The target is an HK97 gp10 family phage protein from Nitrospirillum amazonense.

Target sequence: MSFDADIAKWVAKAKGNIDKAVREVAVEVATRVVERTPVDTGAARGNWRADARGFTVRPTGRLDPDGADTIAHITEAVGGMKAGDLIYITNSSAYILDLEHGSSKQAPSGMVSVTVQEFAAIAQQAAQKVAK

Starting antibody Fv, with each chain numbered sequentially: VH: EVQLVESGGGLVQPGGSLRLSCAASGFTSTYGSTHWVRQAPGKGLEWVASIRPFIDLTYYADSVKGRFTISADTSKNTAYLQMNSLRAEDTAVYYCARGALGQYFAYWGQGTLVTVSS VL: DIQMTQSPSSLSASVGDRVTITCRASQSVSTRLAWYQQKPGKAPKLLIYSTSNLQSGVPSRFSGSRSGTDFTLTISSLQPEDFATYYCQQGSSYPYTFGQGTKVEIK

This is the structural model for those sequences.
């Protein structure tokens, strides 16, 4: 019987599942932040990005009112993420702090602070899904 | 500018298999979420499956779980739905869609008909 | 699973009428609700996402609102091109679910 090979396959699956859970948490956090970002032209929403191993303050230049491109690019950025990695979800719009502090009726309580309050639930749901 | 094209529909006997393709073009990223939504003749819309391709997260409706497999080839910007053990109630037009924010179906193909009949 | 209940199932209206369609979620979906329009033989078209945001190219006569788990699609002045079937969809949790549809017919 191939006991060592069976244990090795089980360990590799468990590590892969944890990495998938981390990526799902990152994408869901980013999605909630992007969705909560007020929309006029889509410039503030489009200026969300994710960066591994560091970050940049360079604007994205996207006008993305429905968030499709923004989330797609963030998904690309988190695709190599493993458990224990850092990822930076950032927005370099000049007025993003005004929006976070409720300058728009679309997000009177902001985007980031509301999403942070939800983090434990997001992590739990992601862990349950990847456990299958 | 953006386009989704389904292919692979047809007539198949119960218990048979079929593979649907969804080719995307005009999108700036190949990592967008892709969804399959079906509509039986004269009926409403039913979500079937979703994938986030690069991070390899897949989700299925209970009615198709274990029989259908969603997958993607990001180098071809194409998603697939492998349908096995087909039943008469799987007869529908199958649409692929690309998400707004990942959870809303913002861009749709024109659909491909799957008929499961003896 | 979150059930989405639309009402009415159908309605007849004249050009220029104000039309209201409602959708009730069986549990909280936050603001993660979309509205779609579908004409016979065509794919659905996204009208509104996140409760009240108009998709690009959608006329401003369409609007969406929410009260708790009750969501409303309003067409302020019905046009000939608006008779179609309308669906709501929750995007809060898997499985994503649609309402049964509301058919809007010309009187």
């Amino acid at each position: 019987m191939s006991f060592d090979a069976d244990i090795a396959k089980w360990v590799a699956k468990a590590k892969g599942n944890i990495d998938k859970a981390v990526r799902e948490v990152a994408v869901e956090v980013a999605t909630r932040v992007v969705e909560r970002t007020p929309v006029d032209t889509g410039a503030a929403r489009g200026n969300w990005r994710a960066d591994a191993r560091g970050f940049t303050v360079r604007p994205t230049g996207r006008l993305d009112p429905d968030g499709a491109d923004t989330i797609a690019h963030i998904t690309e950025a988190v695709g190599g993420m493993k458990a224990g990695d850092l990822i930076y979800i950032t927005n370099s719009s000049a007025y993003i702090l005004d929006l976070e502090h409720g300058s728009s009726k679309q997000a009177p309580s902001g985007m980031v602070s509301v999403t942070v309050q939800e983090f434990a639930a997001i992590a739990q749901q992601a862990a349950q899904k990847v456990a299958k | 500018e953006v386009q989704l094209v389904e292919s692979g529909g047809g007539l198949v006997q119960p218990g048979g298999s079929l593979r649907l393709s969804c080719a995307a073009s005009g999108f700036t990223s190949t990592y967008g979420s892709t969804h399959w939504v079906r509509q039986a003749p004269g009926k409403g819309l039913e979500w079937v499956a979703s994938i986030r391709p690069f991070i390899d997260l897949t989700y299925y409706a209970d009615s198709v779980k274990g029989r259908f497999t969603i997958s993607a080839d990001t180098s071809k910007n194409t998603a697939y739905l492998q349908m096995n053990s087909l039943r008469a109630e799987d007869t529908a037009v199958y649409y692929c869609a690309r998400g707004a924010l990942g959870q809303y179906f913002a861009y749709w193909g024109q659909g491909t008909l799957v008929t499961v009949s003896s | 699973d979150i059930q989405m209940t639309q009402s009415p199932s159908s309605l007849s209206a004249s050009v220029g009428d104000r039309v209201t369609i409602t959708c009730r979620a069986s549990q909280s979906v936050s603001t993660r609700l979309a509205w779609y329009q579908q004409k016979p033989g065509k794919a659905p078209k996204l009208l509104i996402y996140s409760t009240s945001n108009l998709q690009s190219g959608v006329p401003s006569r369409f609007s969406g609102s929410r009260s708790g788990t009750d969501f409303t699609l309003t067409i302020s002045s019905l046009q000939p091109e608006d008779f179609a079937t309308y669906y709501c969809q929750q995007g809060s949790s898997y499985p994503y679910t649609f309402g049964q549809g509301t058919k809007v017919e010309i009187k």

Every structure and binding outcome here is a computed prediction, and none comes from an experiment.

The first mutant is VH G32N, in CDR-H1, where the glycine only grazes target A72. Against the starting design, it is predicted to leave binding essentially unchanged. The asparagine forms a hydrogen bond to the backbone of target A68, which may do little more than replace bonds to water. The starting design remains the current lead.

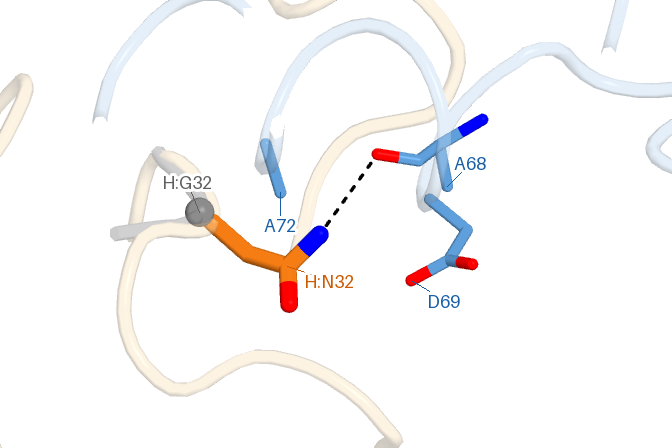
VH G32N beside target A68, D69 and A72, with the old side chain in gray, the new one in orange and target residues in blue. Throughout, dashed lines are the polar contacts of just the one model drawn; the description keeps to bonds found in a majority of the models.

VL R32L changes a CDR-L1 arginine that forms salt bridges with target E28 and E35 and lies close to the like charge of target R32. This mutant is predicted to be affinity-enhancing and becomes the current lead.

The leucine packs against target R32, and the pose shifts. VH R52 gains a hydrogen bond to target T31, VH F54 meets target T75, and the VH T58 backbone bonds to target K129. Meanwhile, VH I55 leaves target R23 and V78, and VH D56 loses its salt bridge to target K20. Replacing charge repulsion with nonpolar packing probably outweighs the lost salt bridges, though the new pose may also contribute.

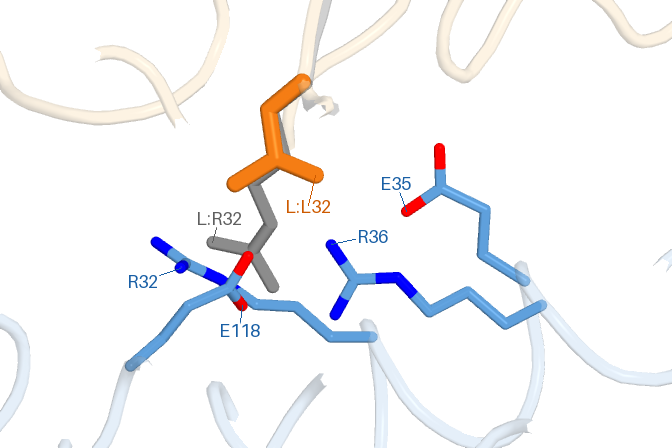
VL R32L, with the old binder laid onto the new pose, near target R32, E35, R36 and E118.

VL S93P replaces a CDR-L3 serine in marginal contact with target Q125. The model suggests that it leaves affinity far lower than before, and the mutation is dropped. No reliable pose emerges, so the new contacts are unknown. Proline restricts the backbone and removes an amide hydrogen, which could distort a loop whose neighboring residues bond to target R32 and Q125 through their backbone.

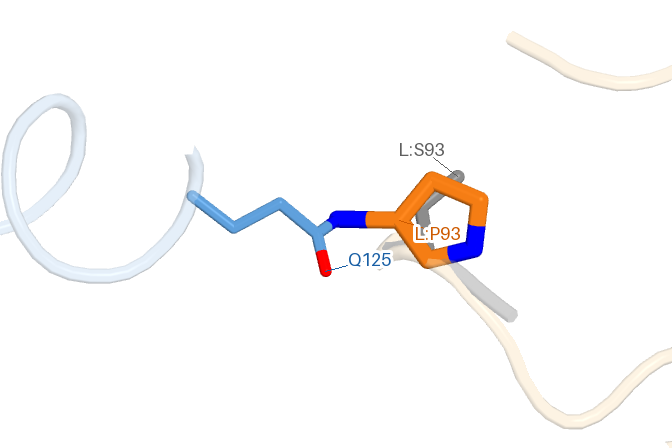
VL S93P shown with target Q125.

VH T28R alters a CDR-H1 threonine that just reaches target D69. The prediction reads as probably no real difference in affinity, and the current lead stays. The arginine lies against target D69 and forms salt bridges with both it and target D64. These pairings may be offset by the cost of taking charged groups out of water and fixing a flexible side chain in place.

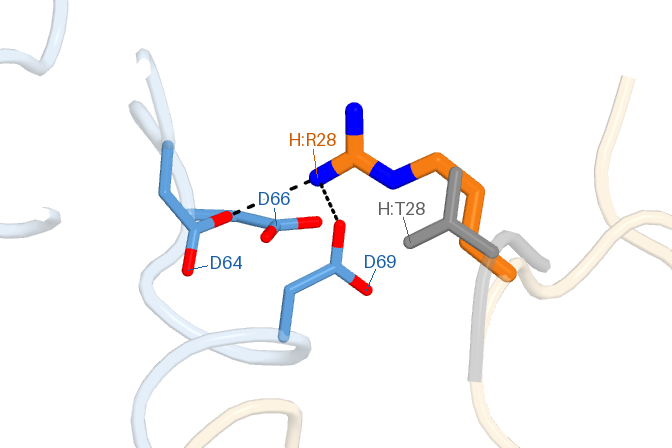
VH T28R near target D64, D66 and D69.

The next mutant combines VH Y31F/Y104R with VL S30D/Y94D. Each original residue both packs against and hydrogen-bonds to a partner: VH Y31 (CDR-H1) with target E76, VH Y104 (CDR-H3) with target E35, VL S30 (CDR-L1) with target E118, and VL Y94 (CDR-L3) with target Q125, using its backbone for the bond. VH Y31 also touches target A72. In the current lead, this set seems strongly unfavorable to predicted binding, and it is not kept.

The model cannot place the binder with confidence. An aspartate at VL 30 could repel target E118, and arginine may not replace the ring packing at VH 104, but no single mutation can be blamed.

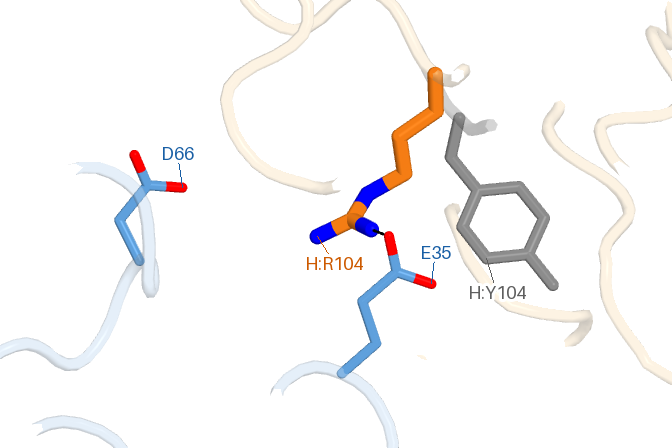
VH Y104R shown with target E35 and D66.

VH F54Y adds a hydroxyl to a CDR-H2 ring that rests on target T75 and E76. The computed verdict is neutral for binding, so phenylalanine stays. Tyrosine touches the same residues and gains no hydrogen bond, which suggests that the hydroxyl has little to do here.

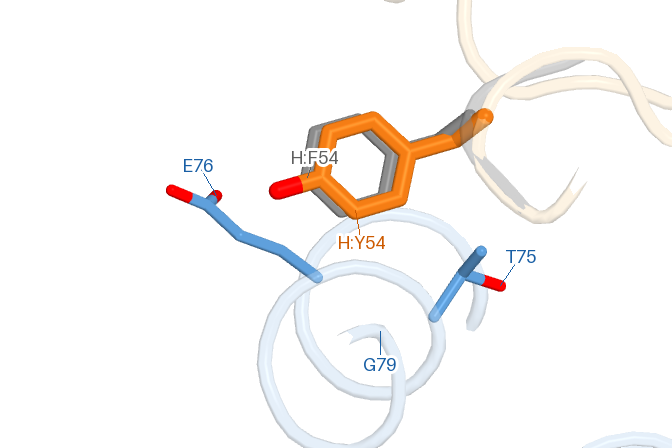
VH F54Y beside target T75, E76 and G79.

VH F54L swaps that same ring, on target T75 and E76, for a smaller aliphatic side chain. Against the current lead, the mutant is predicted to bind about equally well and is not adopted. Leucine keeps the contact with target T75, while both it and VH Y31 cease to pack against target E76. An aromatic ring appears to be optional at this position.

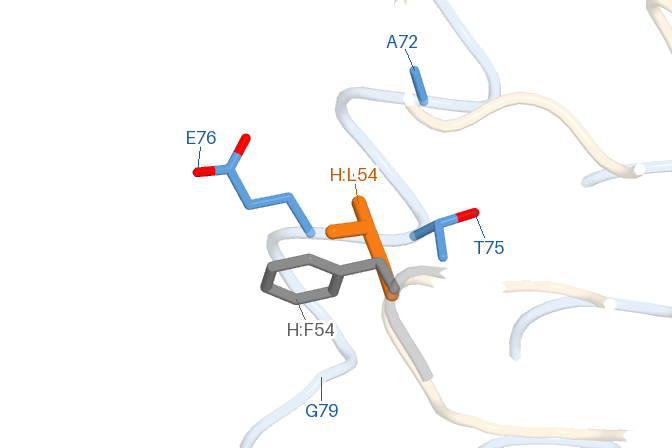
VH F54L beside target A72, T75, E76 and G79.

VH L57F comes together with VL L32W/S92N/Y94F. In CDR-H2, VH L57 touches target K20 and E24, and in CDR-L1, VL L32 touches target R32. In CDR-L3, the VL S92 backbone bonds to target R32, while VL Y94 has its backbone bond and packing with target Q125. The combination is classed as affinity-enhancing in the prediction, and all four mutations enter the current lead.

VH F57 keeps the leucine's partners and adds target A21, A126, K129 and V130, spanning two helical stretches. VL W32 spreads over target R32, E35, R36 and E118 and hydrogen-bonds to the last of these. VL N92 adds a side-chain bond to target R32, and VL F94 keeps the tyrosine's contacts. Nearby, VH R52 trades its bond to target T31 for a salt bridge with target E24, VH I55 moves from target T75 to R23 and E24, and VH Y59 leaves target K129. Broad rings plausibly suit this surface because its long charged side chains offer nonpolar stems to pack against, although this mutant alone cannot divide the credit.

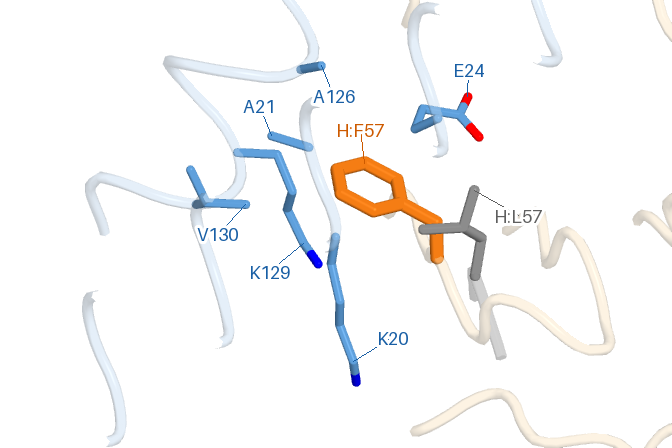
VH L57F among target K20, A21, E24, A126, K129 and V130.

VH F54M/F57H/L101V is paired with VL S93T. Beforehand, VH F54 rests on target T75 and E76, VH F57 spans the two helical stretches, VH L101 in CDR-H3 packs against target V34, E35, G67 and I71, and VL S93 brushes target Q125. Modelled affinity ends up much lower than before, and the current lead is retained.

VH M54 keeps the same partners, VH V101 adds target T31, and VL T93 packs against target Q125. VH H57 bonds to the backbone of target K20 and touches target K20, R23 and E24, but gives up target A21, A126, K129 and V130. VH Y31 also loses its hold on target E76. The more polar histidine's retreat from that patch is a plausible cause, but it is not isolated from the other mutations.

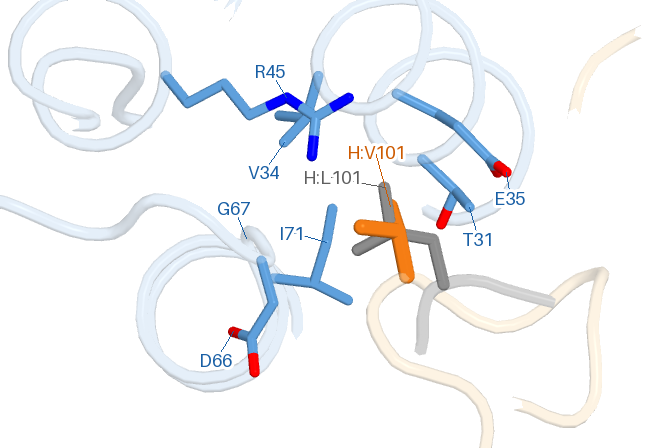
VH L101V among target T31, V34, E35, R45, D66, G67 and I71.

VH F57L, on its own, restores the starting leucine where phenylalanine contacts target K20, A21, E24, A126, K129 and V130. The prediction reads as a probable large loss of affinity, so phenylalanine stays. Leucine reaches only target E24. Although VH I55 regains target T75, VH R52 loses its salt bridge to target E24 and VH Y31 loses its contacts with target E76. This reversal isolates VH F57 as important in the current lead, probably because the ring both covers the patch and steadies the surrounding interface.

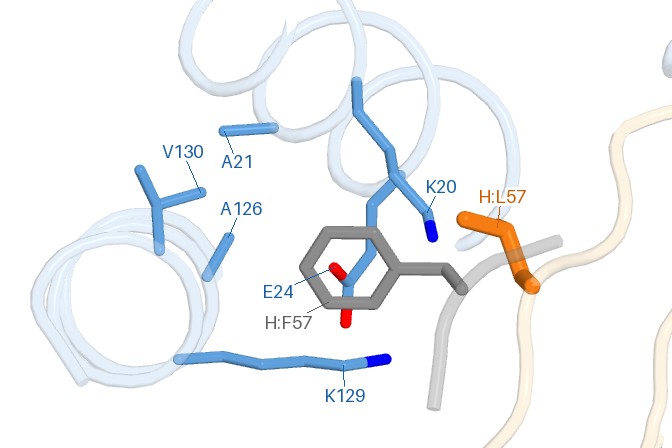
VH F57L among target K20, A21, E24, A126, K129 and V130.

VL S30N lengthens a CDR-L1 serine that now hydrogen-bonds to target R36 and E118. Placed in the current lead, it seems inconsequential for predicted binding and is not carried forward. Asparagine keeps the bond to target E118, but neither it nor VL T31 now bonds to target R36. Those bonds to the arginine may therefore be worth little.

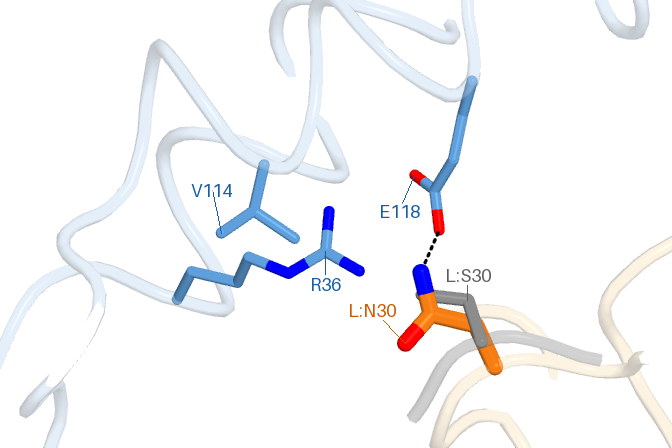
VL S30N near target R36, V114 and E118.

VH Y31K/Y104T is combined with VL S30L/T31S. VH Y31 packs against target A72 and E76 and bonds to the latter, while VH Y104 packs against and bonds to target E35. In CDR-L1, VL S30 bonds to target R36 and E118, and VL T31 to target R36. The computed verdict is strongly destabilizing for binding, and the set is discarded.

All of those hydrogen bonds disappear. VH K31 touches only target A72, VL L30 rests on target E118, and VH T104 and VL S31 scarcely reach their former partners. VH F57 also loses target A21, and gains elsewhere, including contacts from VH A100 and Y107 to target D66, do not appear to compensate. Removing both aromatic rings may be the main cost, though the four effects cannot be separated. The lysine forms no salt bridge with target E76, so a nearby opposite charge does not guarantee a pairing.

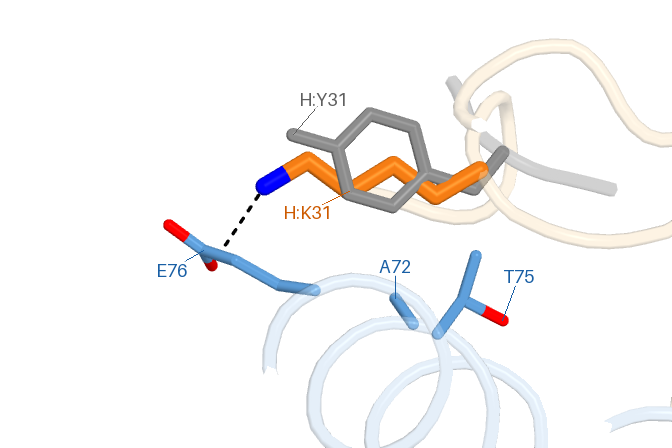
VH Y31K beside target A72, T75 and E76.

VH Y31F removes only the hydroxyl from the tyrosine that lies on target A72 and bonds to target E76. Against the current lead, it is predicted to give an essentially unchanged binder, and tyrosine stays. Phenylalanine lacks the hydrogen bond but packs against target A72, T75 and E76, so the ring probably matters more than the hydroxyl. This also makes it a less likely cause of the loss in the earlier combination containing it, although that mutant was built on a different lead.

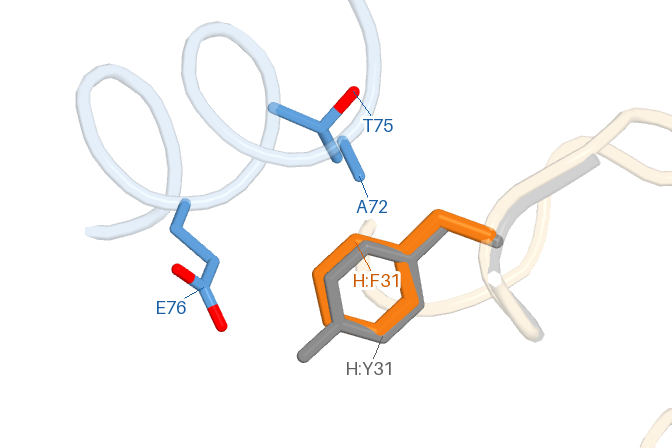
VH Y31F beside target A72, T75 and E76.

VH D56I/F57V/T58S changes three consecutive CDR-H2 residues, alongside VL G91I in CDR-L3. VH D56 has a salt bridge with target K20 in this lead, VH F57 covers its helical patch, and VH T58 bonds to target K129 through both backbone and side chain. VL G91 has only glancing contact with target R32. The mutant is predicted to be sharply affinity-lowering and is set aside.

There is no dependable pose from which to read contacts. Valine is probably too short to stand in for the ring at VH 57, in keeping with the leucine result. Losing the charge at VH 56 or crowding the loop at VL 91 could also contribute.

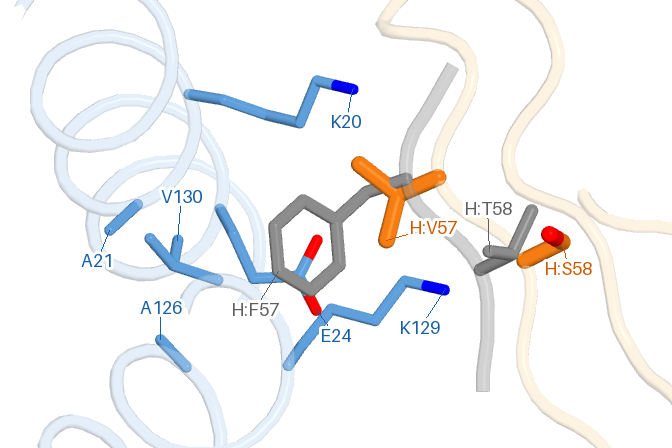
VH F57V/T58S shown with target K20, A21, E24, A126, K129 and V130.

VL S93L puts leucine in place of the CDR-L3 serine that skims target Q125. The model suggests that it leaves affinity higher than before, and the mutant becomes the current lead. Leucine packs against target A121, while VL F94 stops packing against target Q125 but keeps its backbone bond there. The likely benefit is a nonpolar side chain long enough to reach the alanine without proline's backbone constraint. The shorter threonine, tried only in combination, packs against target Q125 instead.

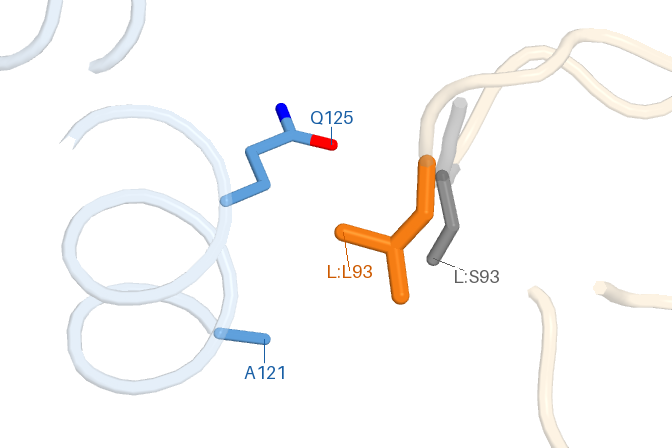
VL S93L beside target A121 and Q125.

This lead is the best design overall, and its predicted binding is far better than that of the start. It carries VH L57F and VL R32W/S92N/S93L/Y94F, and its interface is modelled with confidence.

Final sequence: VH: EVQLVESGGGLVQPGGSLRLSCAASGFTSTYGSTHWVRQAPGKGLEWVASIRPFIDFTYYADSVKGRFTISADTSKNTAYLQMNSLRAEDTAVYYCARGALGQYFAYWGQGTLVTVSS VL: DIQMTQSPSSLSASVGDRVTITCRASQSVSTWLAWYQQKPGKAPKLLIYSTSNLQSGVPSRFSGSRSGTDFTLTISSLQPEDFATYYCQQGNLFPYTFGQGTKVEIK

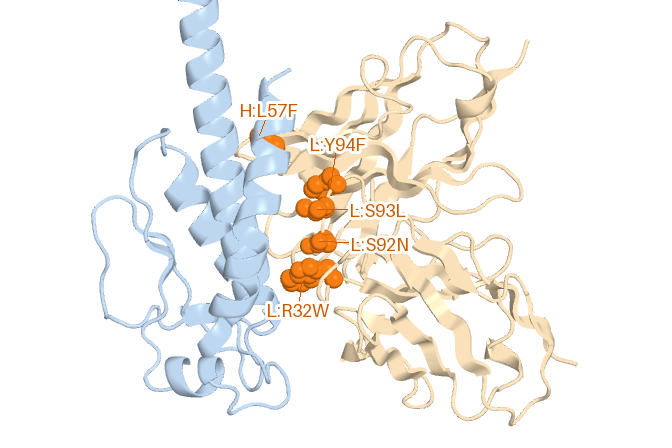
The whole final complex, with the target in pale blue, the binder in pale orange and the side chains that differ from the start as orange spheres.

On this highly charged, mostly helical surface, the predictions favor well-placed aromatic and nonpolar side chains. The clearest cases are phenylalanine at VH 57, linking target K20, A21 and E24 with A126, K129 and V130, and leucine at VL 93, against target A121. At VL 32 they favor an uncharged side chain that packs against target R32. Leucine there improves predicted binding by itself, while tryptophan, like VL N92 and F94, is supported only as part of a combination.

Around these, the favored design keeps a ring at VH 31 over target A72 and E76, VH L101 and Y104 around target E35, and polar links from VH R52, D56 and T58 to target E24, K20 and K129, respectively. Of these positions, only VH 31 is tested alone, and it accepts tyrosine or phenylalanine. VH 54 tolerates phenylalanine, tyrosine or leucine, and VL 30 tolerates serine or asparagine. Extra polar contacts at VH 28 or VH 32 bring no predicted gain. The predictions argue against arginine at VL 32, proline at VL 93 and a smaller aliphatic residue at VH 57. With less certainty, because the evidence comes from combinations, they also disfavor histidine at VH 57 and loss of the rings at VH 31 and VH 104.